Side-chain substitutions in a minibinder against a bacterial pyridoxamine 5'-phosphate oxidase domain

The surface covered by the binder consisted mainly of β-strands, with aliphatic and aromatic side chains set among polar and basic ones. It belonged to a bacterial pyridoxamine 5'-phosphate oxidase N-terminal domain-containing protein, which the 68-residue minibinder met with two helices and the loop between them.

Target sequence: MAQLTPGDVELLTGPHYATVVTLNPDGTPHATVTWIDAEDGHVLVNTAEGRRKARNLRRDPRAAVLVQADPYRWISITGTAVAAETGPVAEAHIDALSRRYDGRPWTPVDGQVRVRFRIRPDRIVRYG

Starting binder sequence: SPERPLTPIERMEAIGAYVALLKMAGESDEKIQKFMKLVAEEMEEIGGDSFTSLEEIYKFFEKVAEEA

Here is the predicted structure of the unmutated complex.
Amino acid sequence: MAQLTPGDVELLTGPHYATVVTLNPDGTPHATVTWIDAEDGHVLVNTAEGRRKARNLRRDPRAAVLVQADPYRWISITGTAVAAETGPVAEAHIDALSRRYDGRPWTPVDGQVRVRFRIRPDRIVRYG
Amino acid sequence: SPERPLTPIERMEAIGAYVALLKMAGESDEKIQKFMKLVAEEMEEIGGDSFTSLEEIYKFFEKVAEEA
């Protein structure tokens, strides 16, 4: 299994967007650009229940994450979702992400349930 | 519906999806790095707004992957 370096953590915890890829039931990739994070050697993805990436990860835990600071500095992580965290921890996490990326607290959306997936890195391709 | 250029976000999503496919196919780290470099260089040269469909950009990626 691969391990995140301090440089990888810097990319994942900075202001850069990530492309998160999950697998549809037919095996085709579903890709979305989203906020990203890292903690305790894991990549963290916060989303909402019912979204395609959440449904995909609950069925098939394989994921890929591409973070590009620029064309000459990026990482591509293949990993496995090992936890799906909800409730106060997921709410606190999306609020922290909102402050990092948008400079403001998260505004809860009525009826939306936040979920944070913990992704263990399995393979990391780096450039720069 | 009328054709329009893919948005920058749609292009980022397509790149991420294709890199995932290359990794699933067992391609080497070196080939993936070269693929990413060539995609960045060629998109800058021809203009990212030249792609109006996923089919079009995936055909471009296939060509680049053959060169990588």
């Amino acid at each position: 299994m691969a391990q995140l370096t301090p440089g990888d953590v810097e990319l994942l915890t900075g202001p850069h967007y990530a492309t998160v890829v999950t697998l549809n039931p037919d095996g085709t990739p579903h890709a979305t650009v989203t906020w990203i994070d890292a903690e305790d050697g894991h990549v963290l993805v916060n989303t909402a229940e019912g979204r395609r990436k959440a449904r995909n990860l609950r069925r098939d835990p394989r994921a890929a994450v591409l973070v590009q600071a620029d064309p000459y500095r990026w990482i591509s992580i293949t990993g496995t979702a090992v936890a799906a965290e909800t409730g106060p921890v997921a709410e606190a996490h999306i609020d922290a992400l909102s402050r990092r990326y948008d400079g403001r607290p998260w505004t809860p959306v009525d009826g939306q349930v936040r979920v944070r997936f913990r992704i263990r890195p399995d393979r990391i391709v780096r450039y720069g | 519906s009328p054709e329009r250029p893919l948005t920058p976000i749609e292009r980022m999503e397509a790149i991420g999806a294709y890199v995932a496919l290359l990794k699933m196919a067992g391609e080497s780290d070196e080939k993936i790095q070269k693929f990413m470099k060539l995609v960045a260089e060629e998109m800058e040269e021809i203009g990212g707004d030249s792609f109006t469909s996923l089919e079009e950009i995936y055909k471009f990626f296939e060509k680049v992957a053959e060169e990588a």

All structures and effects on binding described here were computed, and none was tested by experiment. Each design was made from, and compared with, the best design up to that point, termed the reference. The starting binder was the first reference.

1. The I32F variant seemed, by prediction, to bind far less strongly than the reference. Isoleucine in the binder's second helix had rested against target V125, whereas the variant could not be placed reliably. The ring may have been too bulky for that space.

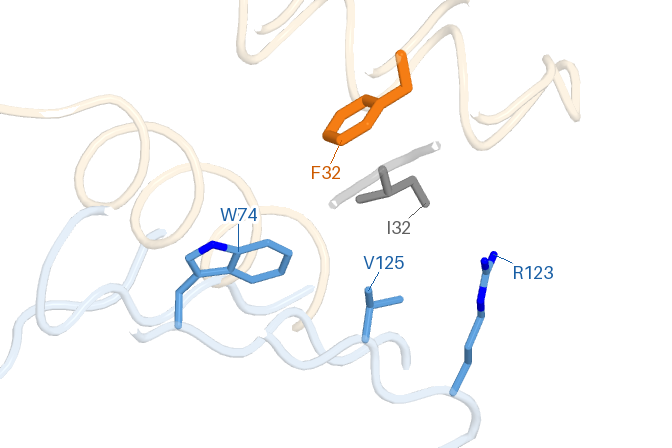
I32F, laid onto the earlier design's pose near target W74, R123 and V125, with the old side chain gray, the new one orange and target residues blue. The close-ups each come from a single predicted structure, whose polar contacts are dashed; the text goes by what most predictions agree on, which may be fewer bonds.

2. The computed effect of E13Y on binding was strongly negative. Glutamate in the first helix had lain against target A31, T32 and V33 and hydrogen-bonded to the V33 backbone. No dependable binding mode emerged with tyrosine, whose ring probably could not reproduce that fit.

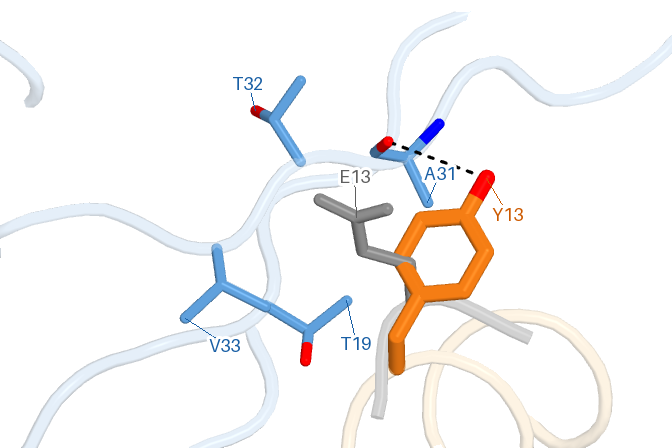
E13Y beside target T19, A31, T32 and V33.

3. The binder bearing A20V was predicted to hold the target less well than the reference. Both side chains touched target V21, so the added bulk found no new partner. Crowding, or the lower helix propensity of valine, could account for the loss.

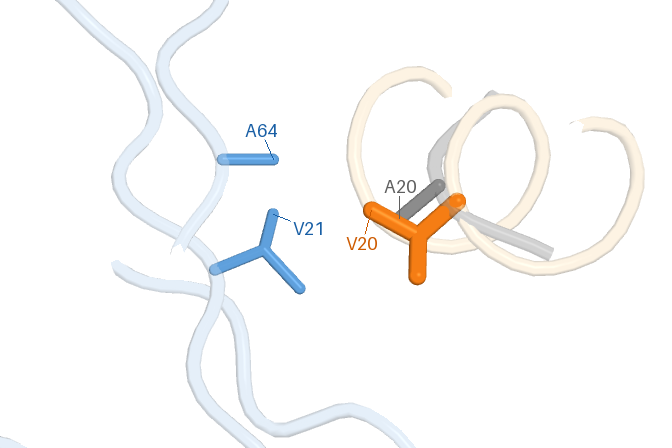
A20V with target V21 and A64.

4. With E13L and A17H together, modelled binding dropped sharply. The glutamate had bonded to the backbone of target V33, and the alanine had sat against target P29. The variant's placement was uncertain, and the cost could not be divided between the substitutions.

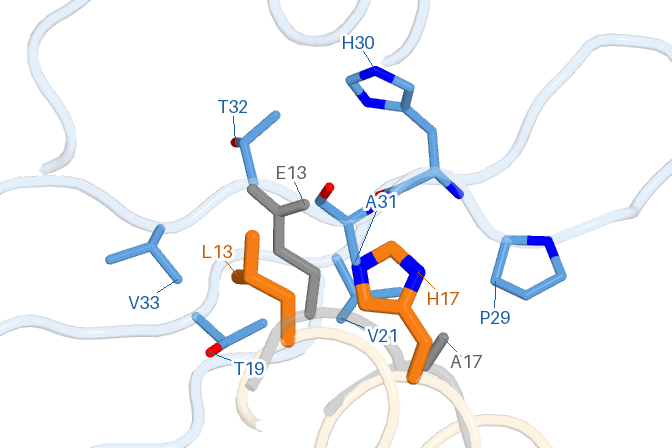
E13L and A17H, laid onto the earlier design's pose near target P29, A31, T32 and V33.

5. The E13N variant, built from the reference, was predicted to be much the weaker binder. Asparagine kept the backbone hydrogen bond to target V33 but no longer packed against that residue, and binder Q33 lost contact with target Y127. The hydrogen bond alone was apparently insufficient.

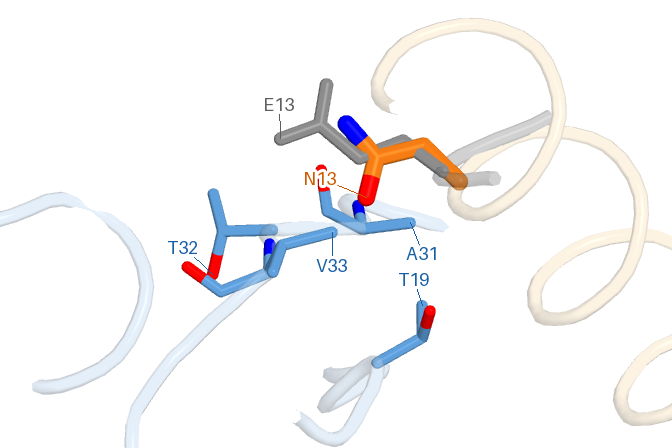
E13N with target T19, A31, T32 and V33.

6. The variant combining E27F and A40M appeared in the model to bind far less strongly than the reference. Binder E27, in the loop, had bonded through its backbone to target R123, while binder A40 had only grazed target P71. Without a credible model of the new complex, the cause remained unclear.

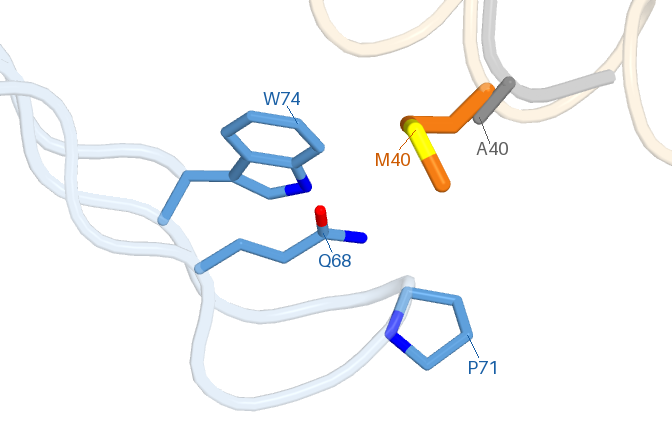
A40M near target Q68, P71 and W74.

7. The predicted effect of D29E on binding was negative. Glutamate preserved both the salt bridge to target R123 and the packing on target V125, and binder A40 gained contact with target Y127. These contacts did not explain the decline, although a longer, more flexible side chain may cost more to immobilize.

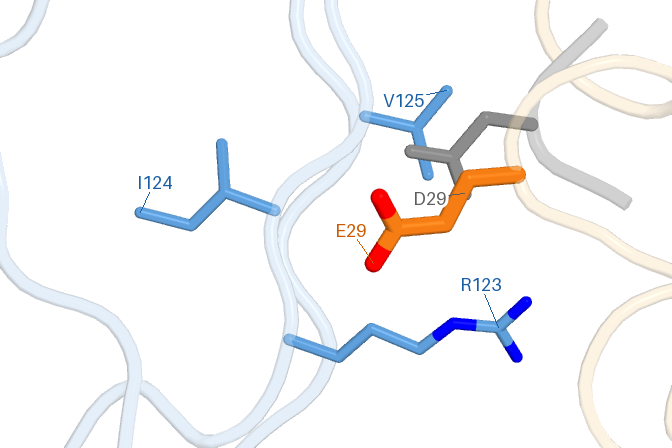
D29E beside target R123, I124 and V125.

8. The binder bearing M24F was expected to adhere better than the reference. Methionine, late in the first helix, had packed on target L23, and phenylalanine extended this contact to target R62 and T78. The broad ring plausibly covered the nonpolar parts of these side chains more fully. This design became the reference.

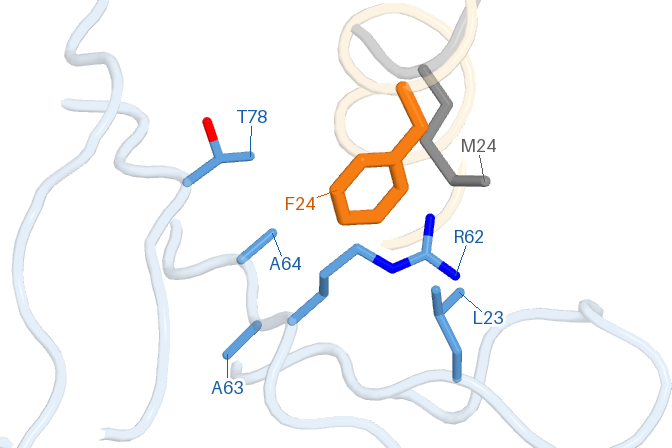
M24F among target L23, R62, A63, A64 and T78.

9. When D29Q was introduced, computed binding fell. The neutral amide still touched target V125 but formed no salt bridge with target R123, and binder Q33 and M36 also lost some packing. Since glutamate had also fared worse, both the charge and the shortness of aspartate probably mattered.

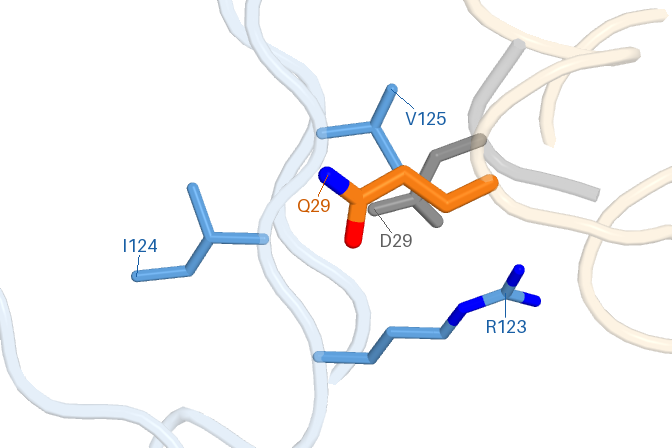
D29Q beside target R123, I124 and V125.

10. Derived from the reference, the E13D variant was by far the weaker binder in prediction. Like asparagine, aspartate retained the bond to the backbone of target V33 while losing the packing against it, and contacts elsewhere were rearranged. Keeping the charge apparently could not compensate for a shorter reach.

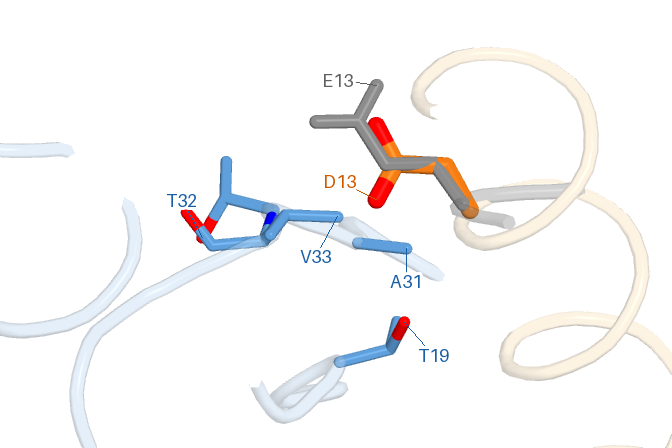
E13D with target T19, A31, T32 and V33.

11. The variant carrying E13D and Q33K seemed, computationally, to bind far more weakly than the reference. Binder Q33 had packed on target W74 and V125 and hydrogen-bonded to the target's R126 backbone. The new complex could not be modelled with certainty. As E13D alone had been very costly, the lysine's own effect was unknown.

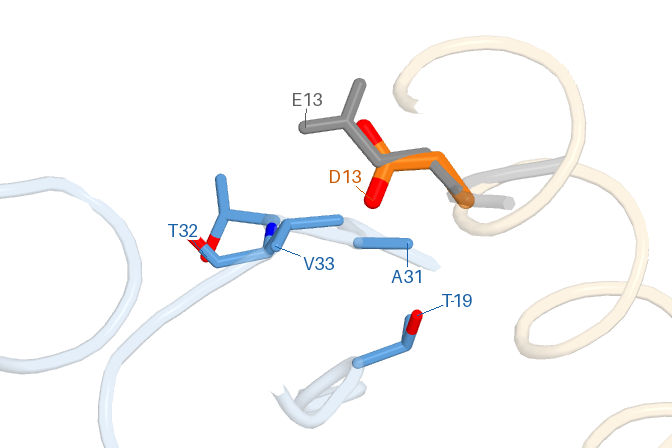
E13D, from the double variant, near target T19, A31, T32 and V33.

12. The joint effect of K37F and A40F on modelled binding was negative. Both original residues had been at the fringe of the interface. Binder F37 found no lasting partner, whereas binder F40 reached target Q68 and P71, and binder M36 lost its contact with Q68. The new packing may therefore have displaced existing packing.

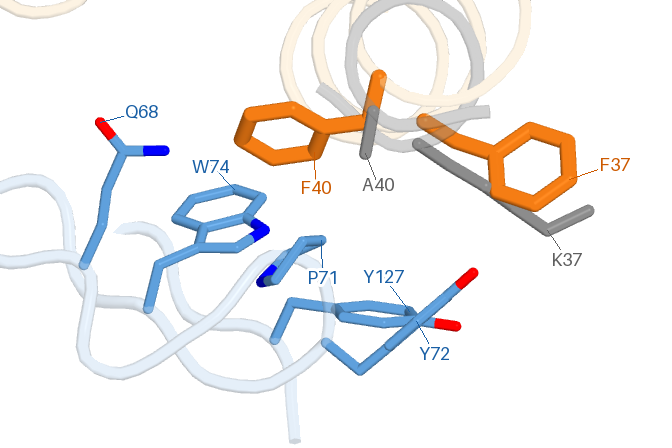
K37F and A40F near target Q68, P71, Y72, W74 and Y127.

13. The binder bearing M36G was predicted to hold the target far less well than the reference. Methionine had spanned target L66, Q68 and W74, whereas glycine merely brushed W74, and the binder shifted position. The substitution probably removed a hydrophobic anchor and may also have loosened the second helix.

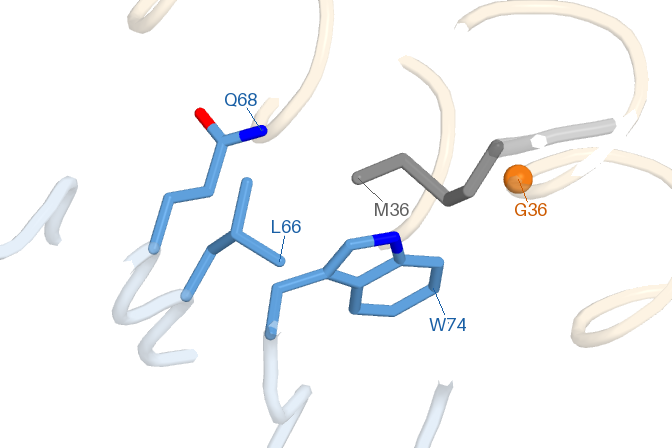
M36G facing target L66, Q68 and W74.

14. On introducing G16A, modelled binding rose. Glycine had made only glancing contact with target T19, V21 and L66, while the added methyl group packed on T19 and L66. Binder E13 also gained contact with T19, although binder M12 lost its backbone hydrogen bond there. Alanine likely filled a small gap and steadied the helix. This design, retaining M24F, became the reference.

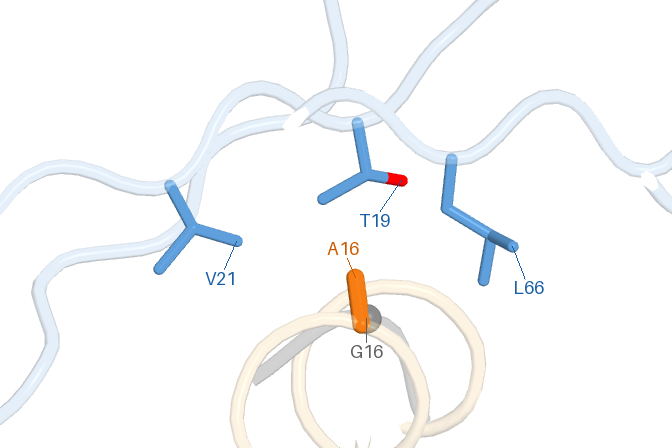
G16A with target T19, V21 and L66.

15. The E13R variant of the new reference was computed to be a much weaker binder. Arginine kept only the contact with target A31, giving up T19, T32, V33 and the backbone hydrogen bond. A long cation was presumably ill suited to a site where glutamate could accept a bond from a backbone amide.

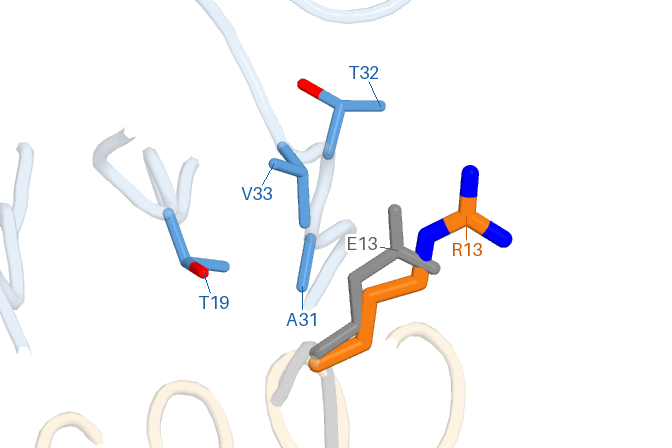
E13R beside target T19, A31, T32 and V33.

16. The variant with K23M and K37L seemed, in the model, to bind more strongly than the reference. Binder K23 had hydrogen-bonded to target S76, T78 and R123. Methionine packed on these residues and on target V125, keeping the bond from its own backbone to R123. Binder position 37 exchanged packing on target Y127 for a faint contact with target Y72. Removing a positive charge beside R123 may have helped, but neither substitution was tried alone. Both entered the new reference.

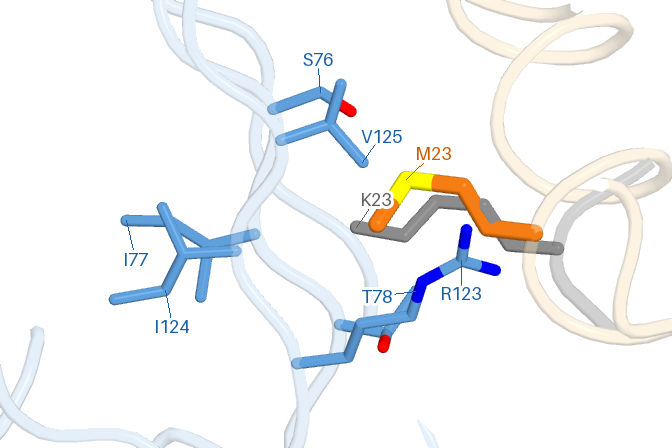
K23M with target S76, T78, R123 and V125.

17. The predicted effect of A17I together with F24K was strongly negative. Binder A17 had touched target P29, and binder F24 had covered target L23, R62, A63 and T78. No trustworthy arrangement was found for the variant. Crowding at P29 or a lysine beside R62 could each have been responsible.

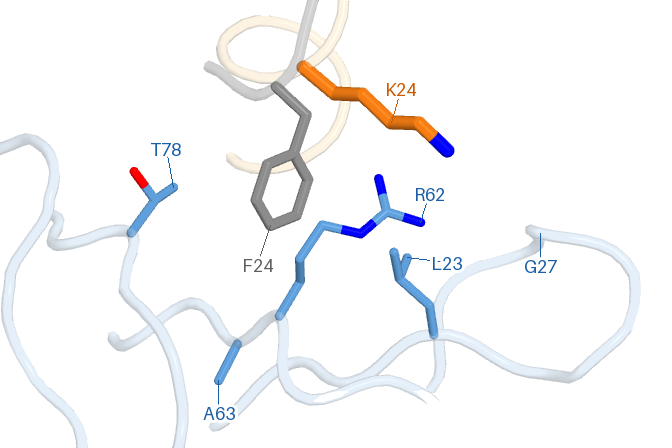
F24K, laid onto the earlier design's pose near target L23, R62, A63 and T78.

18. The binder bearing E13L alone was expected to adhere less well than the reference. Leucine still packed on target T19, A31 and T32, but lost both the packing and the hydrogen bond at target V33, which binder I9 also ceased to touch. Nonpolar contact apparently replaced only part of what glutamate provided.

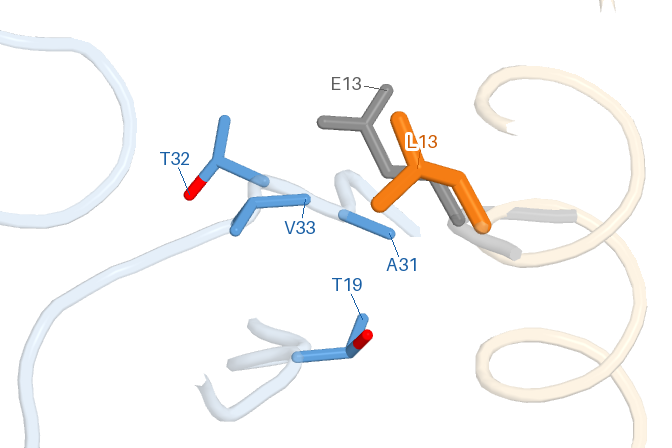
E13L with target T19, A31, T32 and V33.

The best design overall was design 16, which carried G16A, K23M, M24F and K37L. It was predicted to bind far better than the starting binder, and its interface was modelled with confidence.

Final binder sequence: SPERPLTPIERMEAIAAYVALLMFAGESDEKIQKFMLLVAEEMEEIGGDSFTSLEEIYKFFEKVAEEA

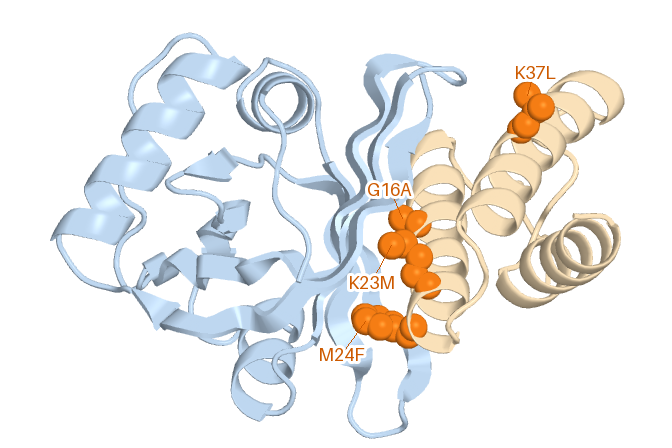
The final complex, with the target pale blue, the binder pale orange and the side chains that differ from the start shown as orange spheres.

Along the binder's first helix, the predictions favored glutamate at position 13, which both packed on target V33 and bonded to its backbone. Every replacement fared worse, whether shorter, aromatic, aliphatic or basic. Alanine was preferred to glycine at 16, against target T19 and L66, and to valine at 20, against target V21. Position 24 favored an aromatic ring over target L23, R62 and T78. Methionine at 23 suited the surface around target S76, T78 and V125, though it was assessed only with leucine at 37.

Along the second helix, the predictions favored a short acid at 29 to pair with target R123, isoleucine at 32 against target V125, and methionine at 36 over target L66 and W74. They argued against lengthening or neutralizing that acid, placing a ring at 32, removing the side chain at 36, or adding rings at 37 and 40 together. Overall, the models favored closely fitted nonpolar side chains between the two acidic anchors at 13 and 29 and along the second helix, with little benefit from bulk alone.